Editing a minibinder against prephenate dehydratase

The target is prephenate dehydratase from Alphaproteobacteria.

Target sequence: MNIKKKQIISYQGIEGSNSHLACQKLFPNAHKQSCETFEEVFDSTEKKRSDIALIPIENSIAGRVAEIHSLMHKTSLKIVGEHFMQVELHLLGLKNTNIKNIKSVHSHIHALSQCRNIIKKLNLQRIITADTAGAAKEISLKGNLTQTVIASELASRIYKLKILRKNIEDKEKNTTRFILLQKKRIDINPSKGKVLTSAIFRVNNIPASLHKALGCFAINSVNMLKLESYYVGDSFKQAEFYVDFEGHEKDHDVANALQEMNEYTDFIKILGVYYADKFRK

Starting binder: MSILEKKMGKLFSIIDKAIKSIDDIEILNEANRELEKIIREVAKKDGMTVKEVFDIVFEKYEEAKK

The predicted pose of the binder on its target:
């Protein structure tokens, strides 16, 4: 699709994926560019083939993707926003499917594991596939009325399927946090919302340097929202951390914490300053 | 006995809690707030800077863990 003057938002995955749905919710009028890999998403935005990269950084069920940390370490892009999206799963079938005649359900192993109750109730054979949107596409092409798929509402629209049952996940909530990246930082007006900063830092001499680095946040009253560790390949004594914290990097308390942390870190990289998503309250 | 000496055991306990809780951001932040409060109290009462207290506490903590 060739759309003049539209923003281009790149995401990893095929059309109908949860990342595609997130793009659709945030940028309904933008062109959404599917990429095969996360590297392609970052590269497309770094080289200005797309305006914004949308990246899933954590999921309440599946956790985090270590590949993203490596890319965040290297990128020149800046985080300019975040978005929390509840993953909603639906039982989809062909338009003329009779629910009494269905025999199998196809999806990613994570989606299947979240929908055990309905799969058991309907006595469906589980068929594991590489992803949810791809399973929806395949079912649509094959035309077998006994086959169903667990996927998003967006996948149902794209692949011309009907929703046989809405919101079939078991009781556990499944929320994905996405970050938005672009080449230039945004201007922050603190009166418009709560401000967050994201950073990566590397410590030596774990645990001692980690204790001191975290202490710098403590004595400067900086509230962290996330702290995740990543191994640095060839040393048990080194680790990198992704941190989200409240405040602008230039606020007095934050600036002091970051300056003091330099004593205990190999580097600190500021990934971006942005408004907190309303999901956080 | 100085206020720092009186509080050292409590400070060590809080640092232990923070490290054991890096996977739970709410507990980590609570431990950090308690640590800050005590360090600032000690600095004020013993006539030291916050940085001086911070350095002594963490230096002693590392010694105790060896």

All structures and binding outcomes here are computed predictions, not measurements.

Binder Lys51, in helix 3, forms a salt bridge with target Glu263. What does K51D do?

Result: The mutant is predicted to bind far worse than the start, which remains the reference, the best design so far. No reliable pose emerges. In this setting, trading attraction for like charges probably goes uncompensated.

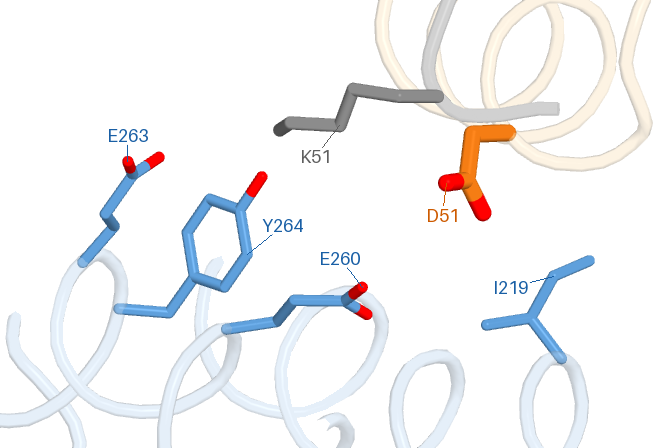
K51D beside target Glu263 and Tyr264, with the old side chain gray, the new one orange and target residues blue. In every panel, a dashed line is a polar contact in that particular model; the description keeps to bonds found in a majority of the models.

Binder Arg40, in helix 2, hydrogen-bonds to the backbone of target Ile219. How does R40K fare?

Result: The edit is computed to be favorable, and this mutant becomes the reference. Lysine keeps the positive charge but only grazes target Ile219 and Ser221, so the contacts do not explain the gain.

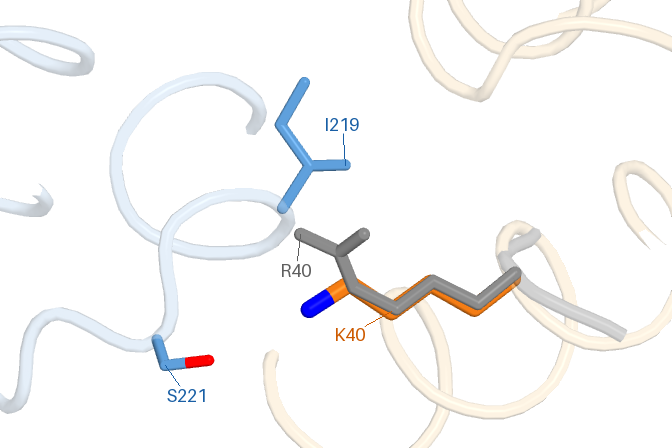
R40K near target Ile219 and Ser221.

Binder Glu36, in helix 2, lies against target Ala218, Ile219 and Ser221, hydrogen-bonding to the serine. What happens when E36R reverses its charge?

Result: Binding is predicted to be worse, and the reference stands. Arginine keeps those contacts, but binder Ile15 leaves target His211 and binder Lys51 loses a hydrogen bond to target Tyr264. The cost may therefore be indirect.

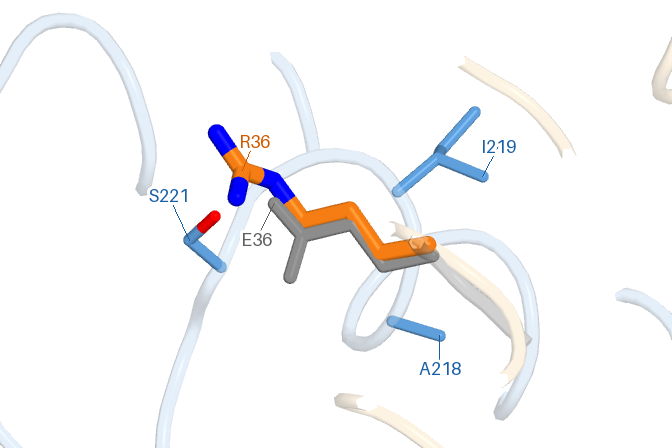
E36R with target Ala218, Ile219 and Ser221.

Along with Glu36, binder Asn32 in helix 2 touches target Ala218, while binder Tyr61 in helix 3 meets target His211. What of N32K+E36Y+Y61F?

Result: By the model, this mutant is far less likely to bind, and it is dropped. It has no dependable pose, and no single edit can be blamed.

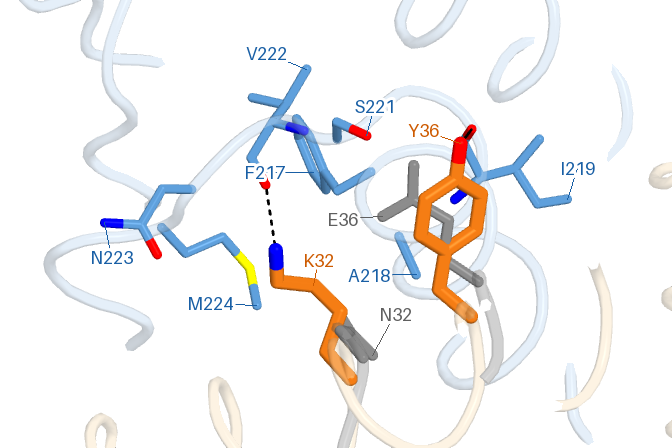
N32K+E36Y around target Ala218, Ile219 and Ser221.

The binder's loop residue Ile22 touches target Leu227 and Phe241. Its Ile25, in helix 2, rests on target Met224, Leu225 and Lys226, and its Phe58, in helix 3, on target His211 and Lys212. How does I22M+I25F+F58W compare?

Result: The combination is computed to be strongly unfavorable and is discarded. Met22 moves to target Ile206, Phe25 adds target Leu227, and Trp58 keeps the same partners. Contacts appear elsewhere, but binder Leu28 leaves target Met224 and binder Asn29 loses its hydrogen bond to target Asn223. Added bulk may unseat helix 2.

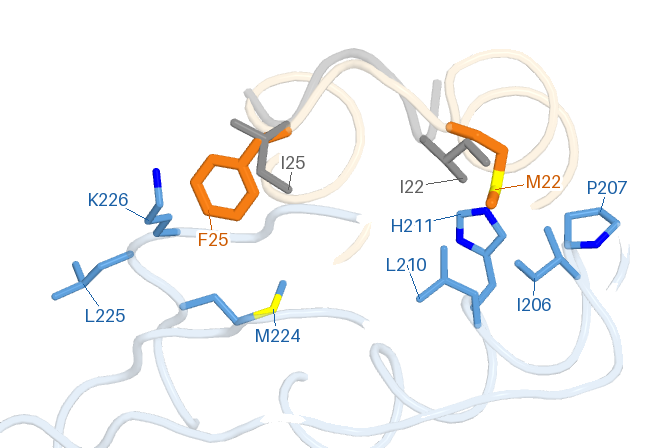
I22M+I25F near target Ile206, Met224 and Lys226, with the old binder laid onto the new pose.

Binder Asn32 touches target Ala218, binder Glu36 hydrogen-bonds to target Ser221, and binder Lys51 engages target Glu263 and Tyr264. What follows from N32T+E36Y+K51D?

Result: This mutant is predicted to bind better and becomes the reference. The pose shifts. Thr32 lies against target Leu214 and Ala218, while Tyr36 covers target Gly215 and Ile219 and hydrogen-bonds to the backbone of target His211. Glycine, lacking a side chain, plausibly leaves room for the ring.

Asp51 touches and hydrogen-bonds to target Tyr264, despite the like charge of target Glu263 nearby. Both K51D and E36Y appear in earlier losing mutants, so their effects seem to depend on the surrounding residues. This comparison cannot divide the credit.

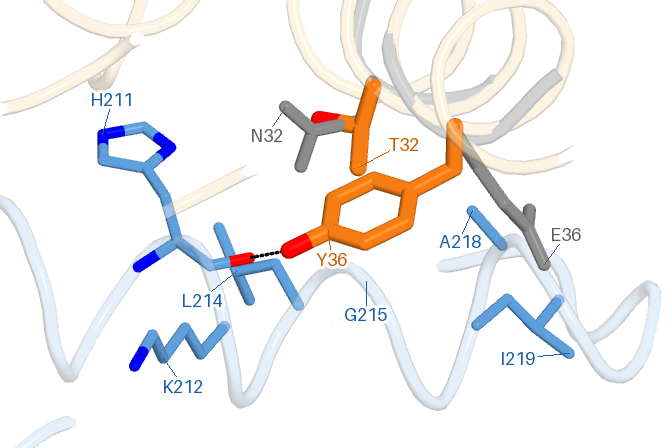
N32T+E36Y by target His211, Leu214, Gly215 and Ala218, with the old binder laid onto the new pose.

Binder Arg33, in helix 2, now touches target Ala218 and hydrogen-bonds to target Asn223. What is the effect of R33M?

Result: The model makes binding less likely, so Arg33 stays. Methionine only brushes Ala218 and cannot replace the hydrogen bond, a likely cause. Contacts also rearrange around binder helix 1 and the following loop.

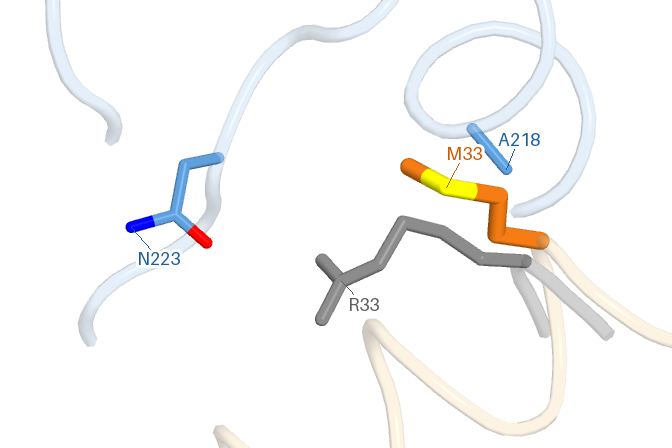
R33M beside target Ala218 and Asn223.

Binder Tyr36 contacts target Gly215, Ile219 and the His211 backbone. What if Y36E restores the starting residue?

Result: Predicted binding is far worse, with no trustworthy pose, and tyrosine is kept. This reversal isolates Tyr36 as important in the reference, probably because glutamate supplies neither a ring nor a hydrogen-bond donor.

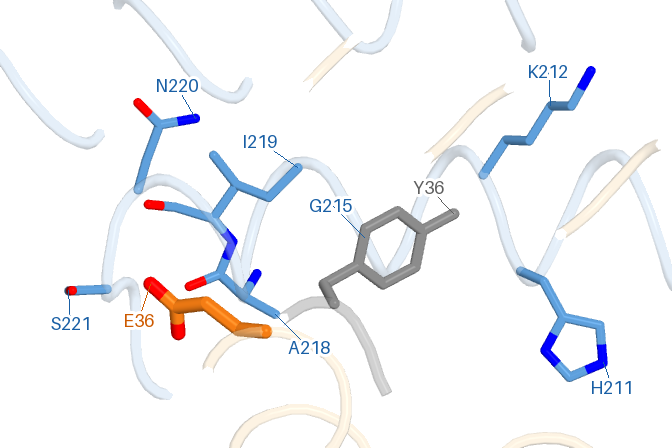
Y36E facing target His211, Gly215 and Ile219.

Binder Ile22 now touches target Leu210 and Leu227, binder Ile25 spans target Met224 to Lys226, and binder Phe54, in helix 3, meets target Ala208, His211 and Lys212. Where does I22D+I25W+F54A lead?

Result: These edits are computed to be highly unfavorable, and none is kept. The model cannot place the binder with confidence. A charge among leucines, crowding at position 25 or the missing ring could each contribute.

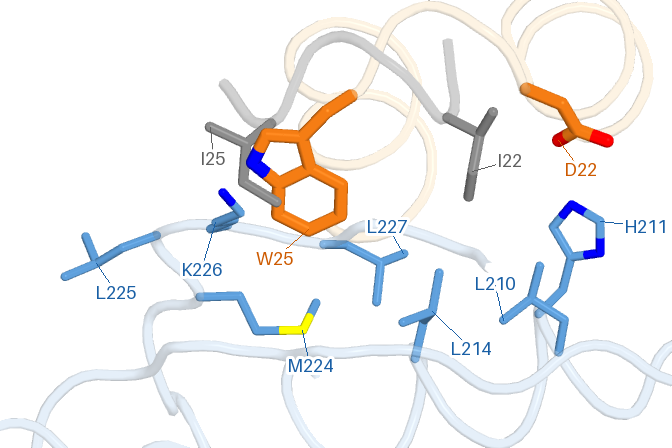
I22D+I25W near target Leu210, Met224 and Leu227.

In binder helix 2, Leu28 touches target Leu214 and Met224, and Thr32 touches target Leu214 and Ala218. Binder Phe54 still leans on the target helix around His211. How about L28Y+T32H+F54D?

Result: Binding is much less likely, by the model, and the reference holds. No convincing pose is found. Larger side chains may crowd Leu214, or aspartate may fail to replace the ring's packing.

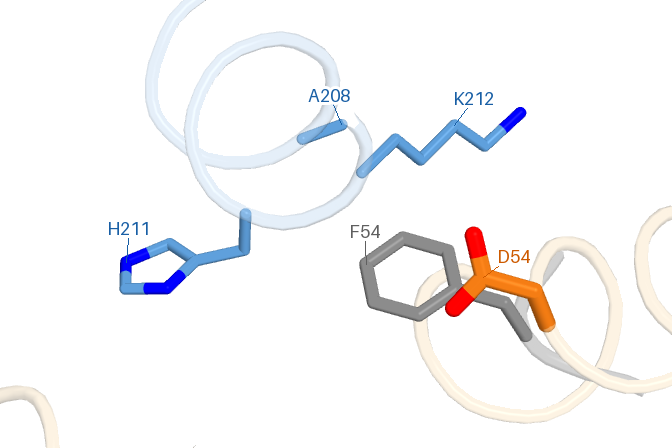
F54D by target Ala208, His211 and Lys212, with the mutant laid onto the reference pose.

Binder Ile22 and Ile25 lie along the target strand from Leu225 to Leu227, while binder Lys40 just skims target Ile219. What does I22W+I25Y+K40M bring?

Result: The mutant is predicted to bind much worse and is set aside. Its placement is uncertain. Two aromatic rings may not fit where the isoleucines sit, though K40M could also matter.

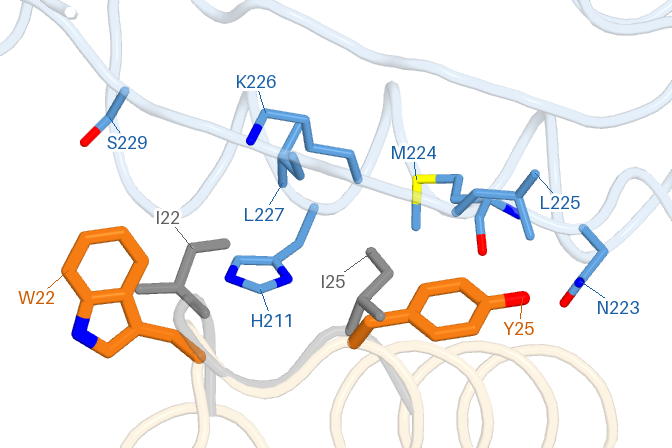
I22W+I25Y along target Met224 to Leu227, with the mutant laid onto the reference pose.

Binder Tyr36 lays its ring over target Gly215 and Ile219. How does the model respond to Y36K?

Result: The edit is computed to be very unfavorable, yields no clear pose and is rejected. Lysine can donate hydrogen bonds, but its flexible, charged side chain is presumably a poor substitute for a flat ring.

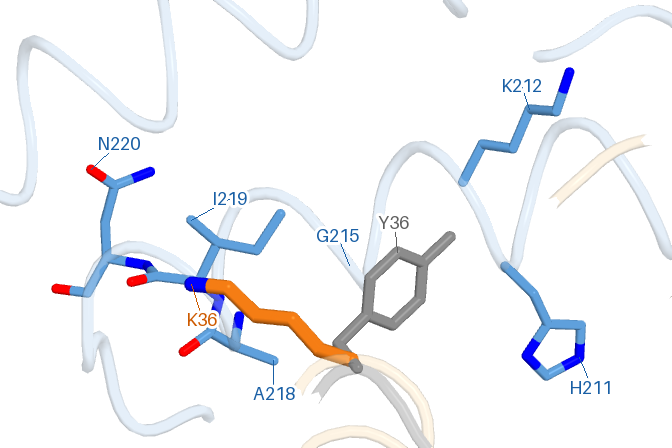
Y36K near target His211, Gly215 and Ile219, with the mutant laid onto the reference pose.

Binder Ile25 reaches target Met224, Leu225 and Lys226. What comes of I25V, which removes one carbon?

Result: The prediction is for far worse binding, so isoleucine stays. Of those partners, valine retains only Lys226, suggesting that reach matters here. Elsewhere, target His211 loses binder Ile19 and gains binder Phe58.

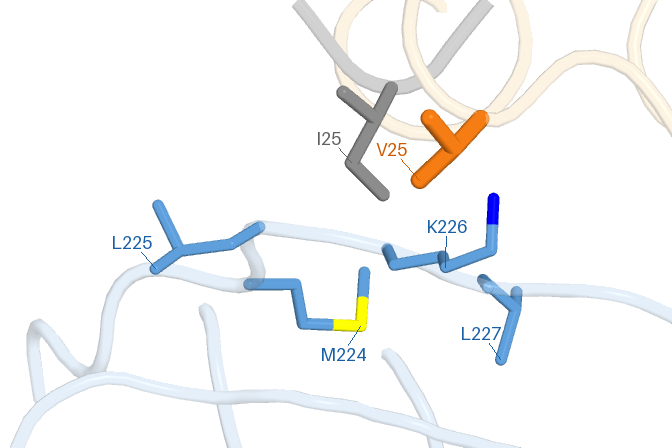
I25V beside target Met224, Leu225 and Lys226.

Binder Leu28 and Thr32 share target Leu214, while binder Glu62, in helix 3, has no consistent partner. What about L28M+T32I+E62D?

Result: By the model, this mutant is far less likely to bind, and the reference is unchanged. No reliable pose appears. Disturbed packing around Leu214 is possible, but the edits cannot be separated.

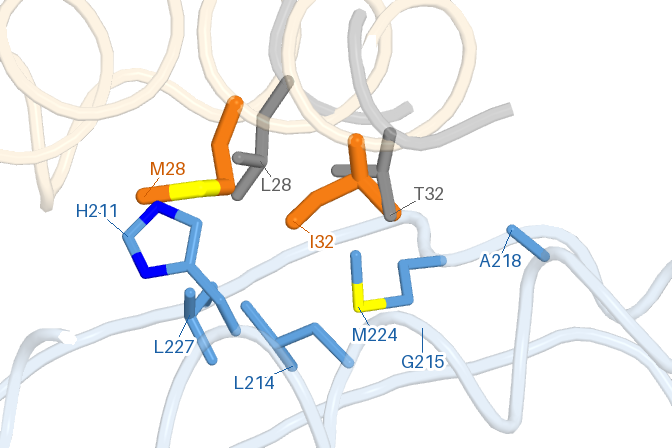
L28M+T32I around target Leu214, Ala218 and Met224.

With binder Glu62 making no lasting target contact, what does E62H do alone?

Result: It is computed to be strongly unfavorable, and Glu62 remains. Histidine just grazes target Pro207. Binder Phe58 gains target His211, while binder Ile19 and Ile22 lose target His211 and Leu210, respectively. The contacts do not readily explain so large an effect.

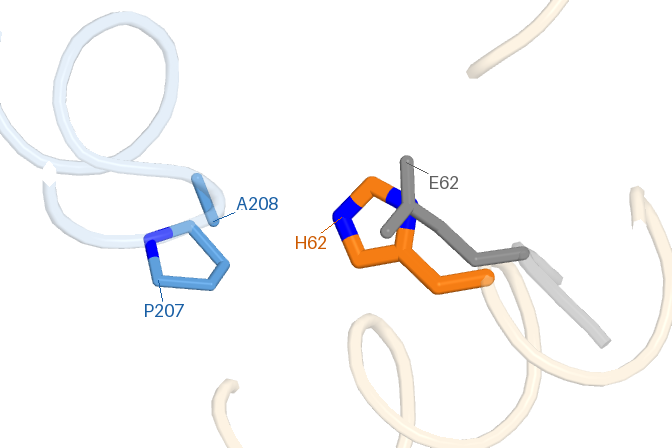
E62H near target Pro207 and Ala208.

The best design overall carries N32T+E36Y+R40K+K51D and is predicted to bind far better than the start, with a confidently modelled interface.

Final binder: MSILEKKMGKLFSIIDKAIKSIDDIEILNEATRELYKIIKEVAKKDGMTVDEVFDIVFEKYEEAKK

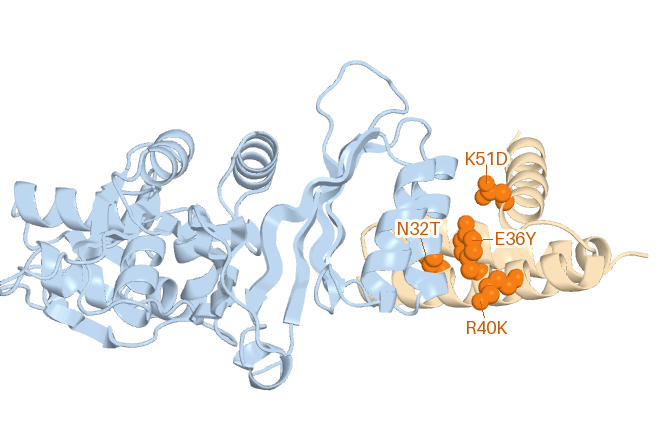
The final complex, with the target pale blue, the binder pale orange and side chains that differ from the start as orange spheres.

What, then, does this target want? The predictions favor closely fitted side chains along binder helix 2 and the preceding loop. Binder Ile22 and Ile25 cover the target strand, while binder Leu28 and Thr32 meet target Leu214. In the final pose, position 36 favors tyrosine, with its ring over target Gly215 and a hydrogen bond to the target backbone. Polar binder Asn29 and Arg33 hydrogen-bond to target Asn223. From binder helix 3, aromatic Phe54 and Phe58 rest around target Ala208, and Asp55 forms a salt bridge with target Lys212.

The predictions also favor lysine over arginine at binder position 40 and keeping Glu62, though neither preference has a clear contact explanation. They disfavor replacing Tyr36 with a charged residue, Arg33 with methionine or Ile25 with valine. Every combination with an aromatic at position 25 also fares badly, and Asp51 appears in an improved design only alongside Thr32 and Tyr36.